# Substitutions in a minibinder against a Roadblock/LAMTOR2 domain protein

The target is a bacterial Roadblock/LAMTOR2 domain-containing protein.

Target sequence: MLPDLENYLLTQGLFVLPTPAGAYYCVSAPDPTLARIMLRAMMDGESSHRLTLENLISWSQVDEEETLETLYKAQTMGWIEGFEERHAAPEEIIEQLLPKLLPKLSGSGKVILADYQGFSIYSLGFSNETAIYLSAISADIASMHERRLNILHDKLEFWTSAWALVDAAGNSQVGFWPIYIGEHRFVLVIGGVPHLNQPVLTQLIWALNKRYGNLNG

Starting binder sequence: SDSELKKNFPIYKSGNPVKNAKTIAELWIERGKYDNAIEQLEALLKRYADRITDEERREIEEMLERTRGL

Predicted complex (target, then binder):
């Protein structure tokens, strides 16, 4: 079926960034969907980029029709937002940023950022022993998810990547959100209620993308 | 509001692109962002030159002239 060439109109005068949901979709799996490629490009560099057709095509590397259709679909999913003003990326190094950003992602201030090997990069609100265990578990959970991708995606049509231990009332005890950036995998561990749908998540992912997305592969 | 929603949307699909571009340009003009309004109308003409009527083209060009005078 031929794609339907629509009357797409870009708003001039805007800068563009992913929403928190779009930022997480971008890093939730290593699969480089066209939407992920474009969303990642929005978080590349020291400031937000102008919303122009030239930029969008430069990022997507496909024709205008497919580029604009992908952008429109991302907007419909709530993954992008336009701004009148340029926004700067977080300027601090990641080690200074994590203590400022991560605690805000948990309603109870219980958070870990774990690396690929299951070691904690930052932890707050857990005892040292608990953080060690949860960090190790995070690596196991992410590895299990990766091993089951053909079933989860192809057979069951689950397109999310996070896992949680829930009680009988459905309340999250602890949850695990994988984050894929470049050749790196992190897991964001949140005790209790997650607060992910907020600008701090976009800032965290942007900062991680700056540090790990283009340099160490 | 609808005005804030239309101003903040990165992209519009379907509908009347001439009407949408004029609406976006008016929103920019109300905010004193005349360069953005001009850019919006110029982008419309560039992209839709072969798909708008002579009357629509004249309307857009008149709006451009007025806006450039601000």
């Amino acid at each position: 079926m031929l794609p339907d060439l629509e009357n797409y109109l870009l708003t001039q005068g805007l800068f563009v960034l992913p929403t928190p949901a779009g930022a997480y979709y971008c890093v939730s799996a290593p699969d480089p969907t066209l939407a992920r490629i474009m969303l990642r490009a929005m978080m590349d560099g020291e400031s937000s980029h102008r919303l122009t057709l030239e930029n969008l095509i430069s990022w997507s590397q496909v024709d205008e029709e497919e580029t604009l259709e992908t952008l429109y679909k991302a907007q419909t999913m709530g993954w992008i937002e336009g701004f009148e003003e340029r926004h700067a990326a977080p300027e601090e190094i990641i080690e200074q940023l994590l203590p400022k950003l991560l605690p805000k992602l948990s309603g109870s201030g219980k958070v870990i950022l774990a690396d690929y090997q299951g070691f904690s990069i930052y932890s707050l609100g857990f005892s040292n022993e608990t953080a060690i265990y949860l960090s190790a578990i995070s690596a196991d959970i992410a590895s299990m998810h990766e091993r089951r991708l053909n079933i989860l995606h192809d057979k069951l049509e689950f397109w999310t990547s996070a896992w949680a231990l829930v009680d009988a009332a459905g309340n999250s005890q602890v949850g695990f959100w994988p984050i894929y950036i470049g050749e790196h995998r992190f897991v964001l561990v949140i005790g209790g209620v997650p607060h992910l749908n907020q600008p701090v998540l976009t800032q965290l992912i942007w900062a991680l993308n700056k540090r790990y997305g283009n340099l160490n592969g | 509001s609808d005005s804030e929603l239309k101003k903040n949307f990165p992209i519009y699909k379907s509908g009347n692109p001439v009407k949408n571009a004029k609406t976006i340009a008016e929103l920019w003009i109300e905010r004193g962002k005349y360069d953005n309004a001009i850019e919006q109308l110029e982008a419309l003409l560039k992209r839709y030159a072969d798909r708008i009527t002579d009357e629509e083209r004249r309307e857009i060009e008149e709006m451009l002239e007025r806006t450039r005078g601000l």

All structures and effects on binding described here are computed, not measured, and may be mistaken.

## The binder's helices and strand

Changing Arg47 to Glu, in the binder's second helix, is predicted to be damaging. Arg47 forms a salt bridge with target Glu64, whereas glutamate brings a like charge close to it. Repulsion probably explains the loss, which a new salt bridge between binder Lys13 and target Glu6 does not offset. The starting design remains the parent, the best design so far and the basis for the next comparison.

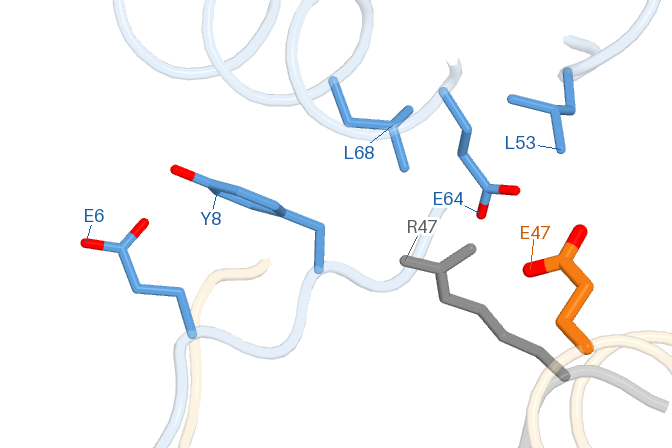
Arg47 to Glu near target Glu6, Tyr8 and Glu64, with the old side chain gray, the new one orange and target residues blue. Here and below, any dashes link polar atoms that lie close in one sampled model; the discussion ignores those that don't recur across predictions.

Ala21 to Phe, in the first helix, is predicted to be severely damaging. Alanine only grazes target Leu9, while phenylalanine rests against it. The added contact does not explain the result, although a large ring may be hard to fit where a methyl group sat. Ala21 stays.

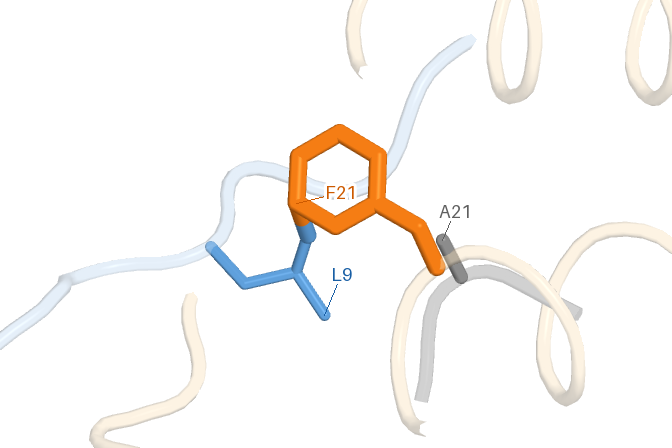
Ala21 to Phe beside target Leu9.

For Ile11 to Asp, in the binder's strand, the predicted effect is also severely damaging. Isoleucine nestles among target Tyr8, Leu10, Leu68, Leu71, Tyr72 and Gln75, and its backbone hydrogen-bonds to Gln75. The aspartate variant cannot be placed reliably on the target, plausibly because burying a charge in this largely hydrophobic pocket is costly. The parent keeps Ile11.

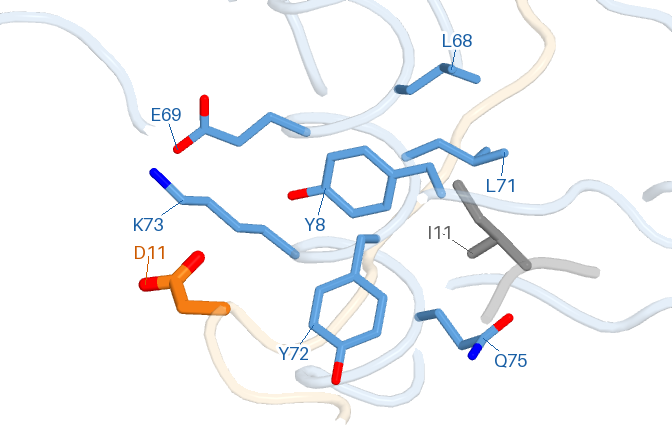
Ile11 to Asp, overlaid on the parent's pose, among target Tyr8, Leu68, Leu71, Tyr72 and Gln75.

Tyr48 to Phe, in the second helix, is predicted to be advantageous. Removing the hydroxyl gives up a hydrogen bond to the backbone of target Tyr8, and the ring now lies against target Asn7. Binder Ser14 also gains a backbone hydrogen bond to Asn7, and binder Arg47 settles against target Glu64. A closer overall fit may outweigh the lost bond. This variant becomes the parent.

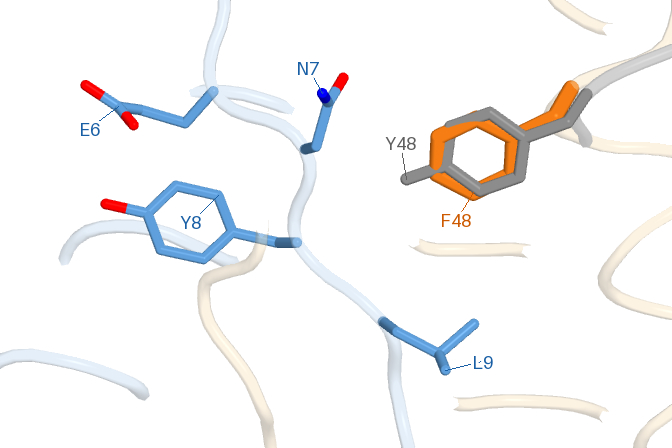
Tyr48 to Phe alongside target Glu6, Asn7, Tyr8 and Leu9.

## The strand and the loop before it

In the strand, substituting Tyr12 to Thr is predicted to be advantageous. The backbone pairing with target Leu9 persists, and the threonine hydroxyl adds a hydrogen bond to that residue's backbone. Binder Asn20 now meets Leu9 too, and binder Pro10 meets target Glu81. The added bond and threonine's preference for strands may both help. Thr12 is carried forward with Phe48.

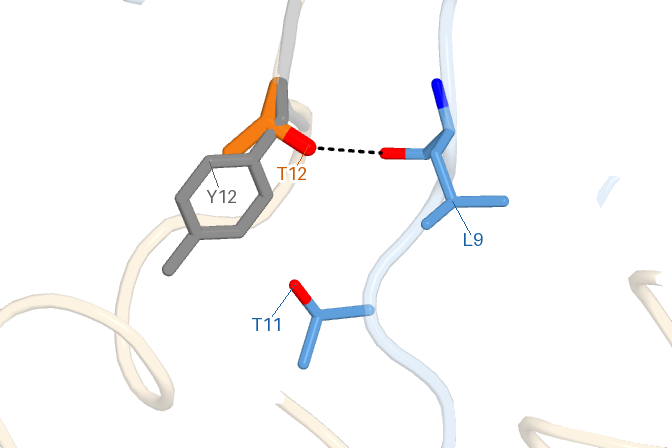
Tyr12 to Thr next to target Leu9 and Thr11.

A variant with Pro10 to His, in the preceding loop, has a damaging predicted effect. Proline contacts target Leu51, Ile80, Glu81 and Gly82. Histidine preserves the backbone pairing with target Thr11 and adds hydrogen bonds to target Gln75 and Gly82, but leaves Leu51. That lost contact, or the loss of proline's rigidity, may cost more than the new bonds return. Pro10 is retained.

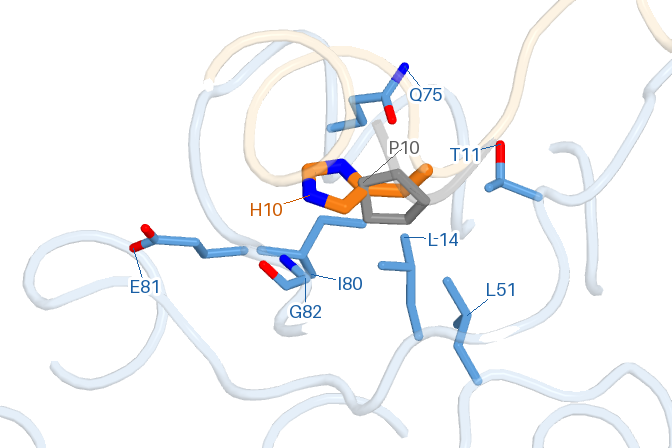
Pro10 to His among target Thr11, Leu51, Gln75, Ile80, Glu81 and Gly82.

Ser14 to Leu, at the end of the strand, is predicted to be highly damaging. Either residue pairs through its backbone with target Asn7. Elsewhere, binder Pro10 parts from target Glu81 and binder Asn20 from target Leu9, while binder Trp28 regains contact with target Gly13. These modest shifts do not readily explain so large an effect. The parent is unchanged.

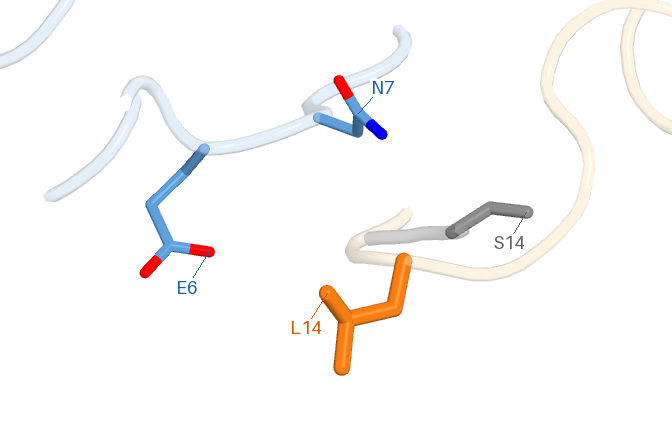
Ser14 to Leu beside target Glu6 and Asn7.

Back in the loop, Lys6 to Pro is predicted to be advantageous. Lysine only brushes target Thr11, and proline is similarly peripheral to target Thr11 and Leu14. Binder Pro10 loses contact with target Glu81 and Gly82, so the contacts offer no clear reason for the gain. Proline may instead stiffen the loop in a suitable shape. Pro6 joins Thr12 and Phe48 in the new parent.

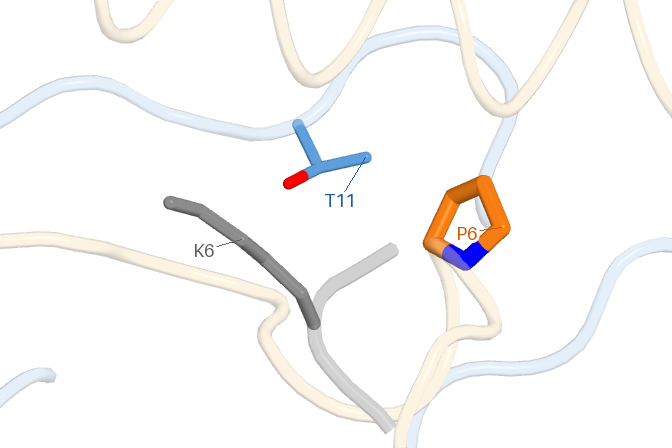
Lys6 to Pro near target Thr11, with the previous binder overlaid on the new pose.

## The helices around target Gln12

Replacing the first-helix aromatic, Trp28 to Tyr, is predicted to be damaging. Both side chains hydrogen-bond to the backbone of target Gln12, but only tryptophan also spreads across target Thr11, Leu14 and Glu84. The smaller ring apparently covers too little of this surface, and Trp28 stays.

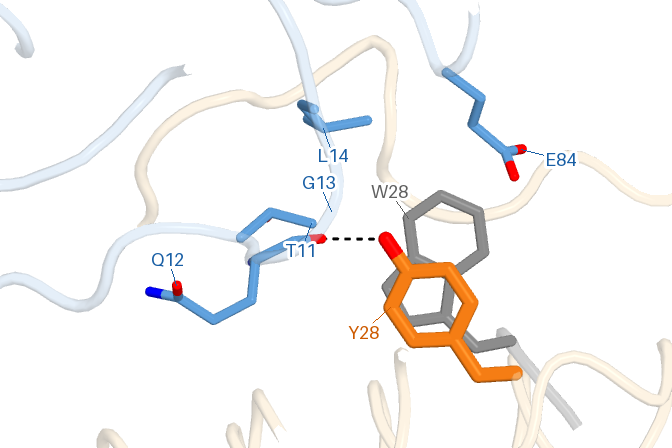
Trp28 to Tyr with target Thr11, Gln12, Gly13, Leu14 and Glu84.

Glu39 to Asn, in the second helix, is predicted to be tolerated, with essentially no change. Asparagine leans on target Gln12 as glutamate does, suggesting that this contact needs no negative charge. With nothing gained, the parent keeps Glu39.

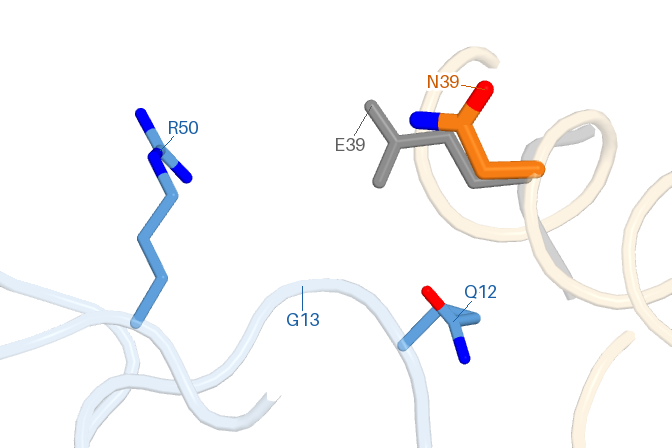
Glu39 to Asn near target Gln12, Gly13 and Arg50.

## The strand region and the second helix

Just past the strand, the loop substitution Gly15 to Glu is predicted to be tolerated, leaving the variant about level with the parent. Glycine skims target Leu5, Glu6 and Asn7, while glutamate skims only Asn7. A salt bridge appears between binder Lys13 and target Glu6 without evident net benefit. The substitution is not carried forward.

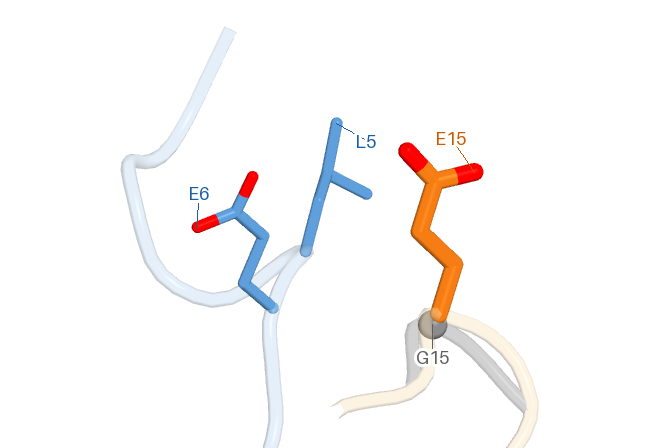
Gly15 to Glu near target Leu5 and Glu6.

Lys13 to Ile, within the strand, is predicted to be damaging. Lysine's long side chain lies along target Glu6, Tyr8 and Tyr72. Isoleucine loses these contacts and pairs through its backbone with target Leu9, while the backbone pairing with target Thr11 passes from binder Pro10 to Ile11. This suggests that the strand slips into a less favorable register. Lys13 remains.

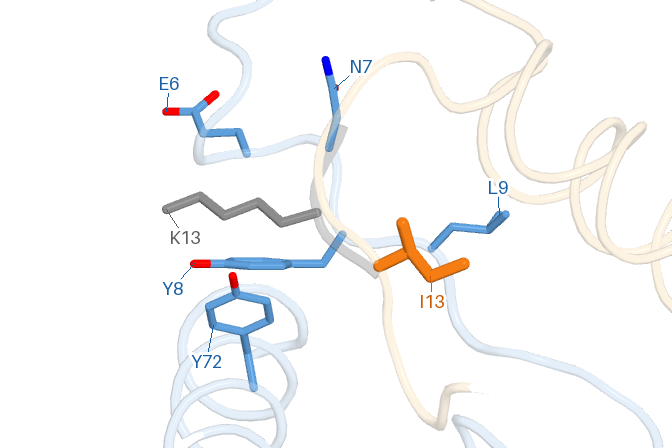
Lys13 to Ile among target Glu6, Tyr8, Leu9 and Tyr72.

For Gln40 to Arg, in the second helix, the prediction is severely damaging. Glutamine hydrogen-bonds to the backbone of target Leu10 and Gln12 and fits against target Thr11 and Gln12. With arginine, no dependable bound arrangement emerges. The longer, charged side chain probably cannot reproduce the geometry of an amide that both donates and accepts hydrogen bonds. Gln40 is kept.

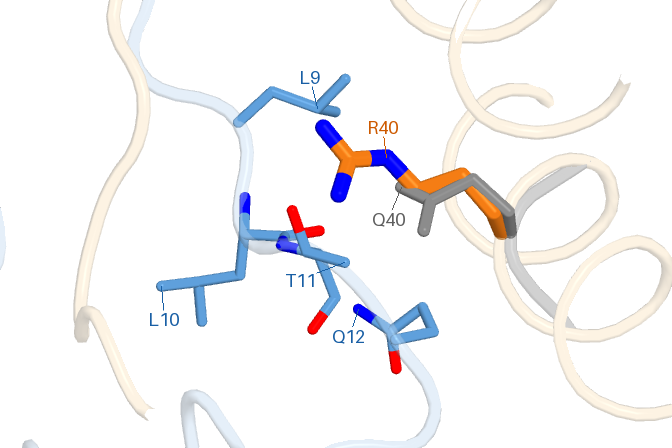
Gln40 to Arg, overlaid on the parent's pose, beside target Leu9, Leu10, Thr11 and Gln12.

At the adjacent position, Glu39 to Arg is predicted to be tolerated, with about the same outcome as the parent. Contact with target Gln12 survives the charge reversal. Acidic, neutral and basic residues thus fare alike here, implying that charge matters little. Glu39 stays.

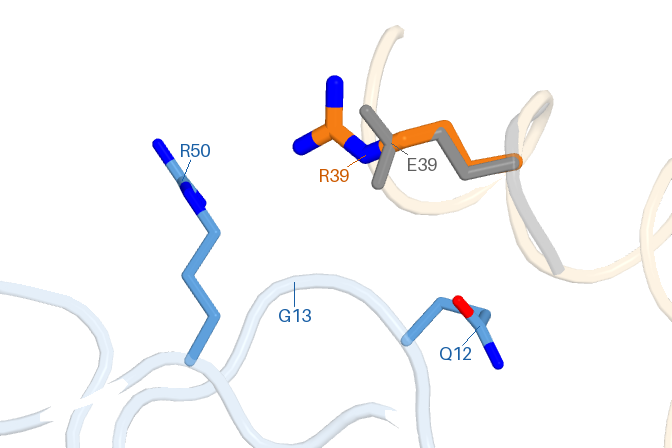
Glu39 to Arg near target Gln12, Gly13 and Arg50.

In the strand, Ile11 to Trp is predicted to be highly damaging. Tryptophan still reaches target Tyr8, Leu10, Leu71 and Gln75, but loses Leu68, Tyr72 and the backbone hydrogen bond to Gln75. Binder Phe9 loses its bond to target Thr11, and binder Lys13 leaves target Glu6 and Tyr8. New contacts from the binder's helices do not compensate. Together with the aspartate variant, this suggests that the pocket selects for shape as well as hydrophobicity. Ile11 is retained.

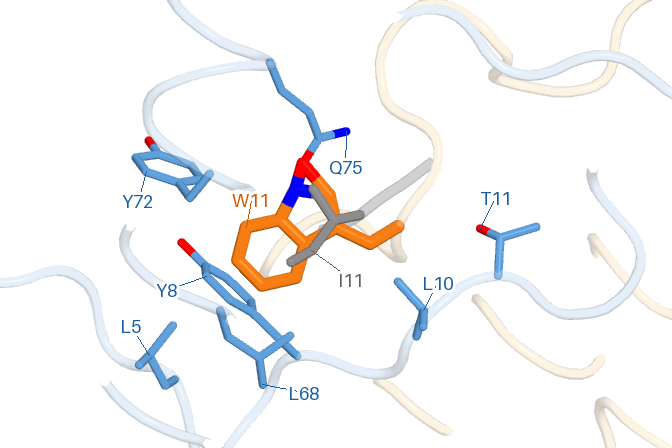
Ile11 to Trp among target Tyr8, Leu10, Leu68, Tyr72 and Gln75.

## The interface as a whole

The best design combines Lys6 to Pro, Tyr12 to Thr and Tyr48 to Phe. It is predicted to be far better than the starting binder, and its interface is modelled with confidence.

Final binder sequence: SDSELPKNFPITKSGNPVKNAKTIAELWIERGKYDNAIEQLEALLKRFADRITDEERREIEEMLERTRGL

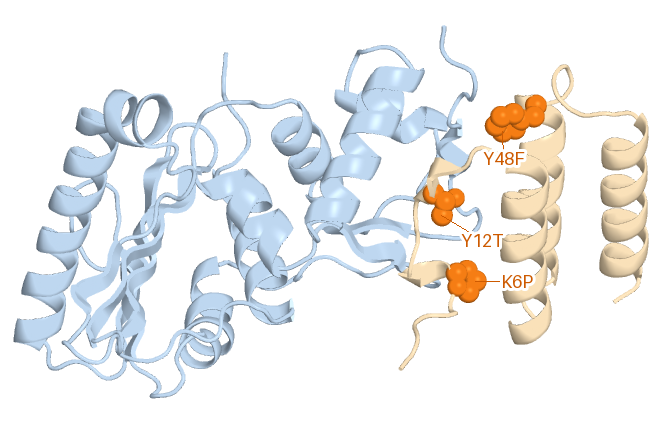
The final complex, with the target pale blue, the binder pale orange and the side chains that differ from the start as orange spheres.

The predictions favor a binder whose backbone at positions 10, 12 and 14 pairs with target Thr11, Leu9 and Asn7, respectively. Along this stretch they prefer proline at 10, a compact hydrophobic isoleucine in the pocket at 11, a hydrogen-bonding threonine at 12, a long lysine at 13 and a small serine at 14. Proline also suits loop position 6.

On the binder's helices, they favor the broad ring of Trp28 and the amide of Gln40 against the target loop around Gln12, a positive Arg47 opposite target Glu64, and Phe48 against target Asn7. Binder positions 15 and 39 tolerate the substitutions tried. The changes to avoid are a negative charge at 11 or 47, added bulk at 11, 14 or 21, histidine at 10, isoleucine at 13, a smaller ring at 28 and arginine at 40.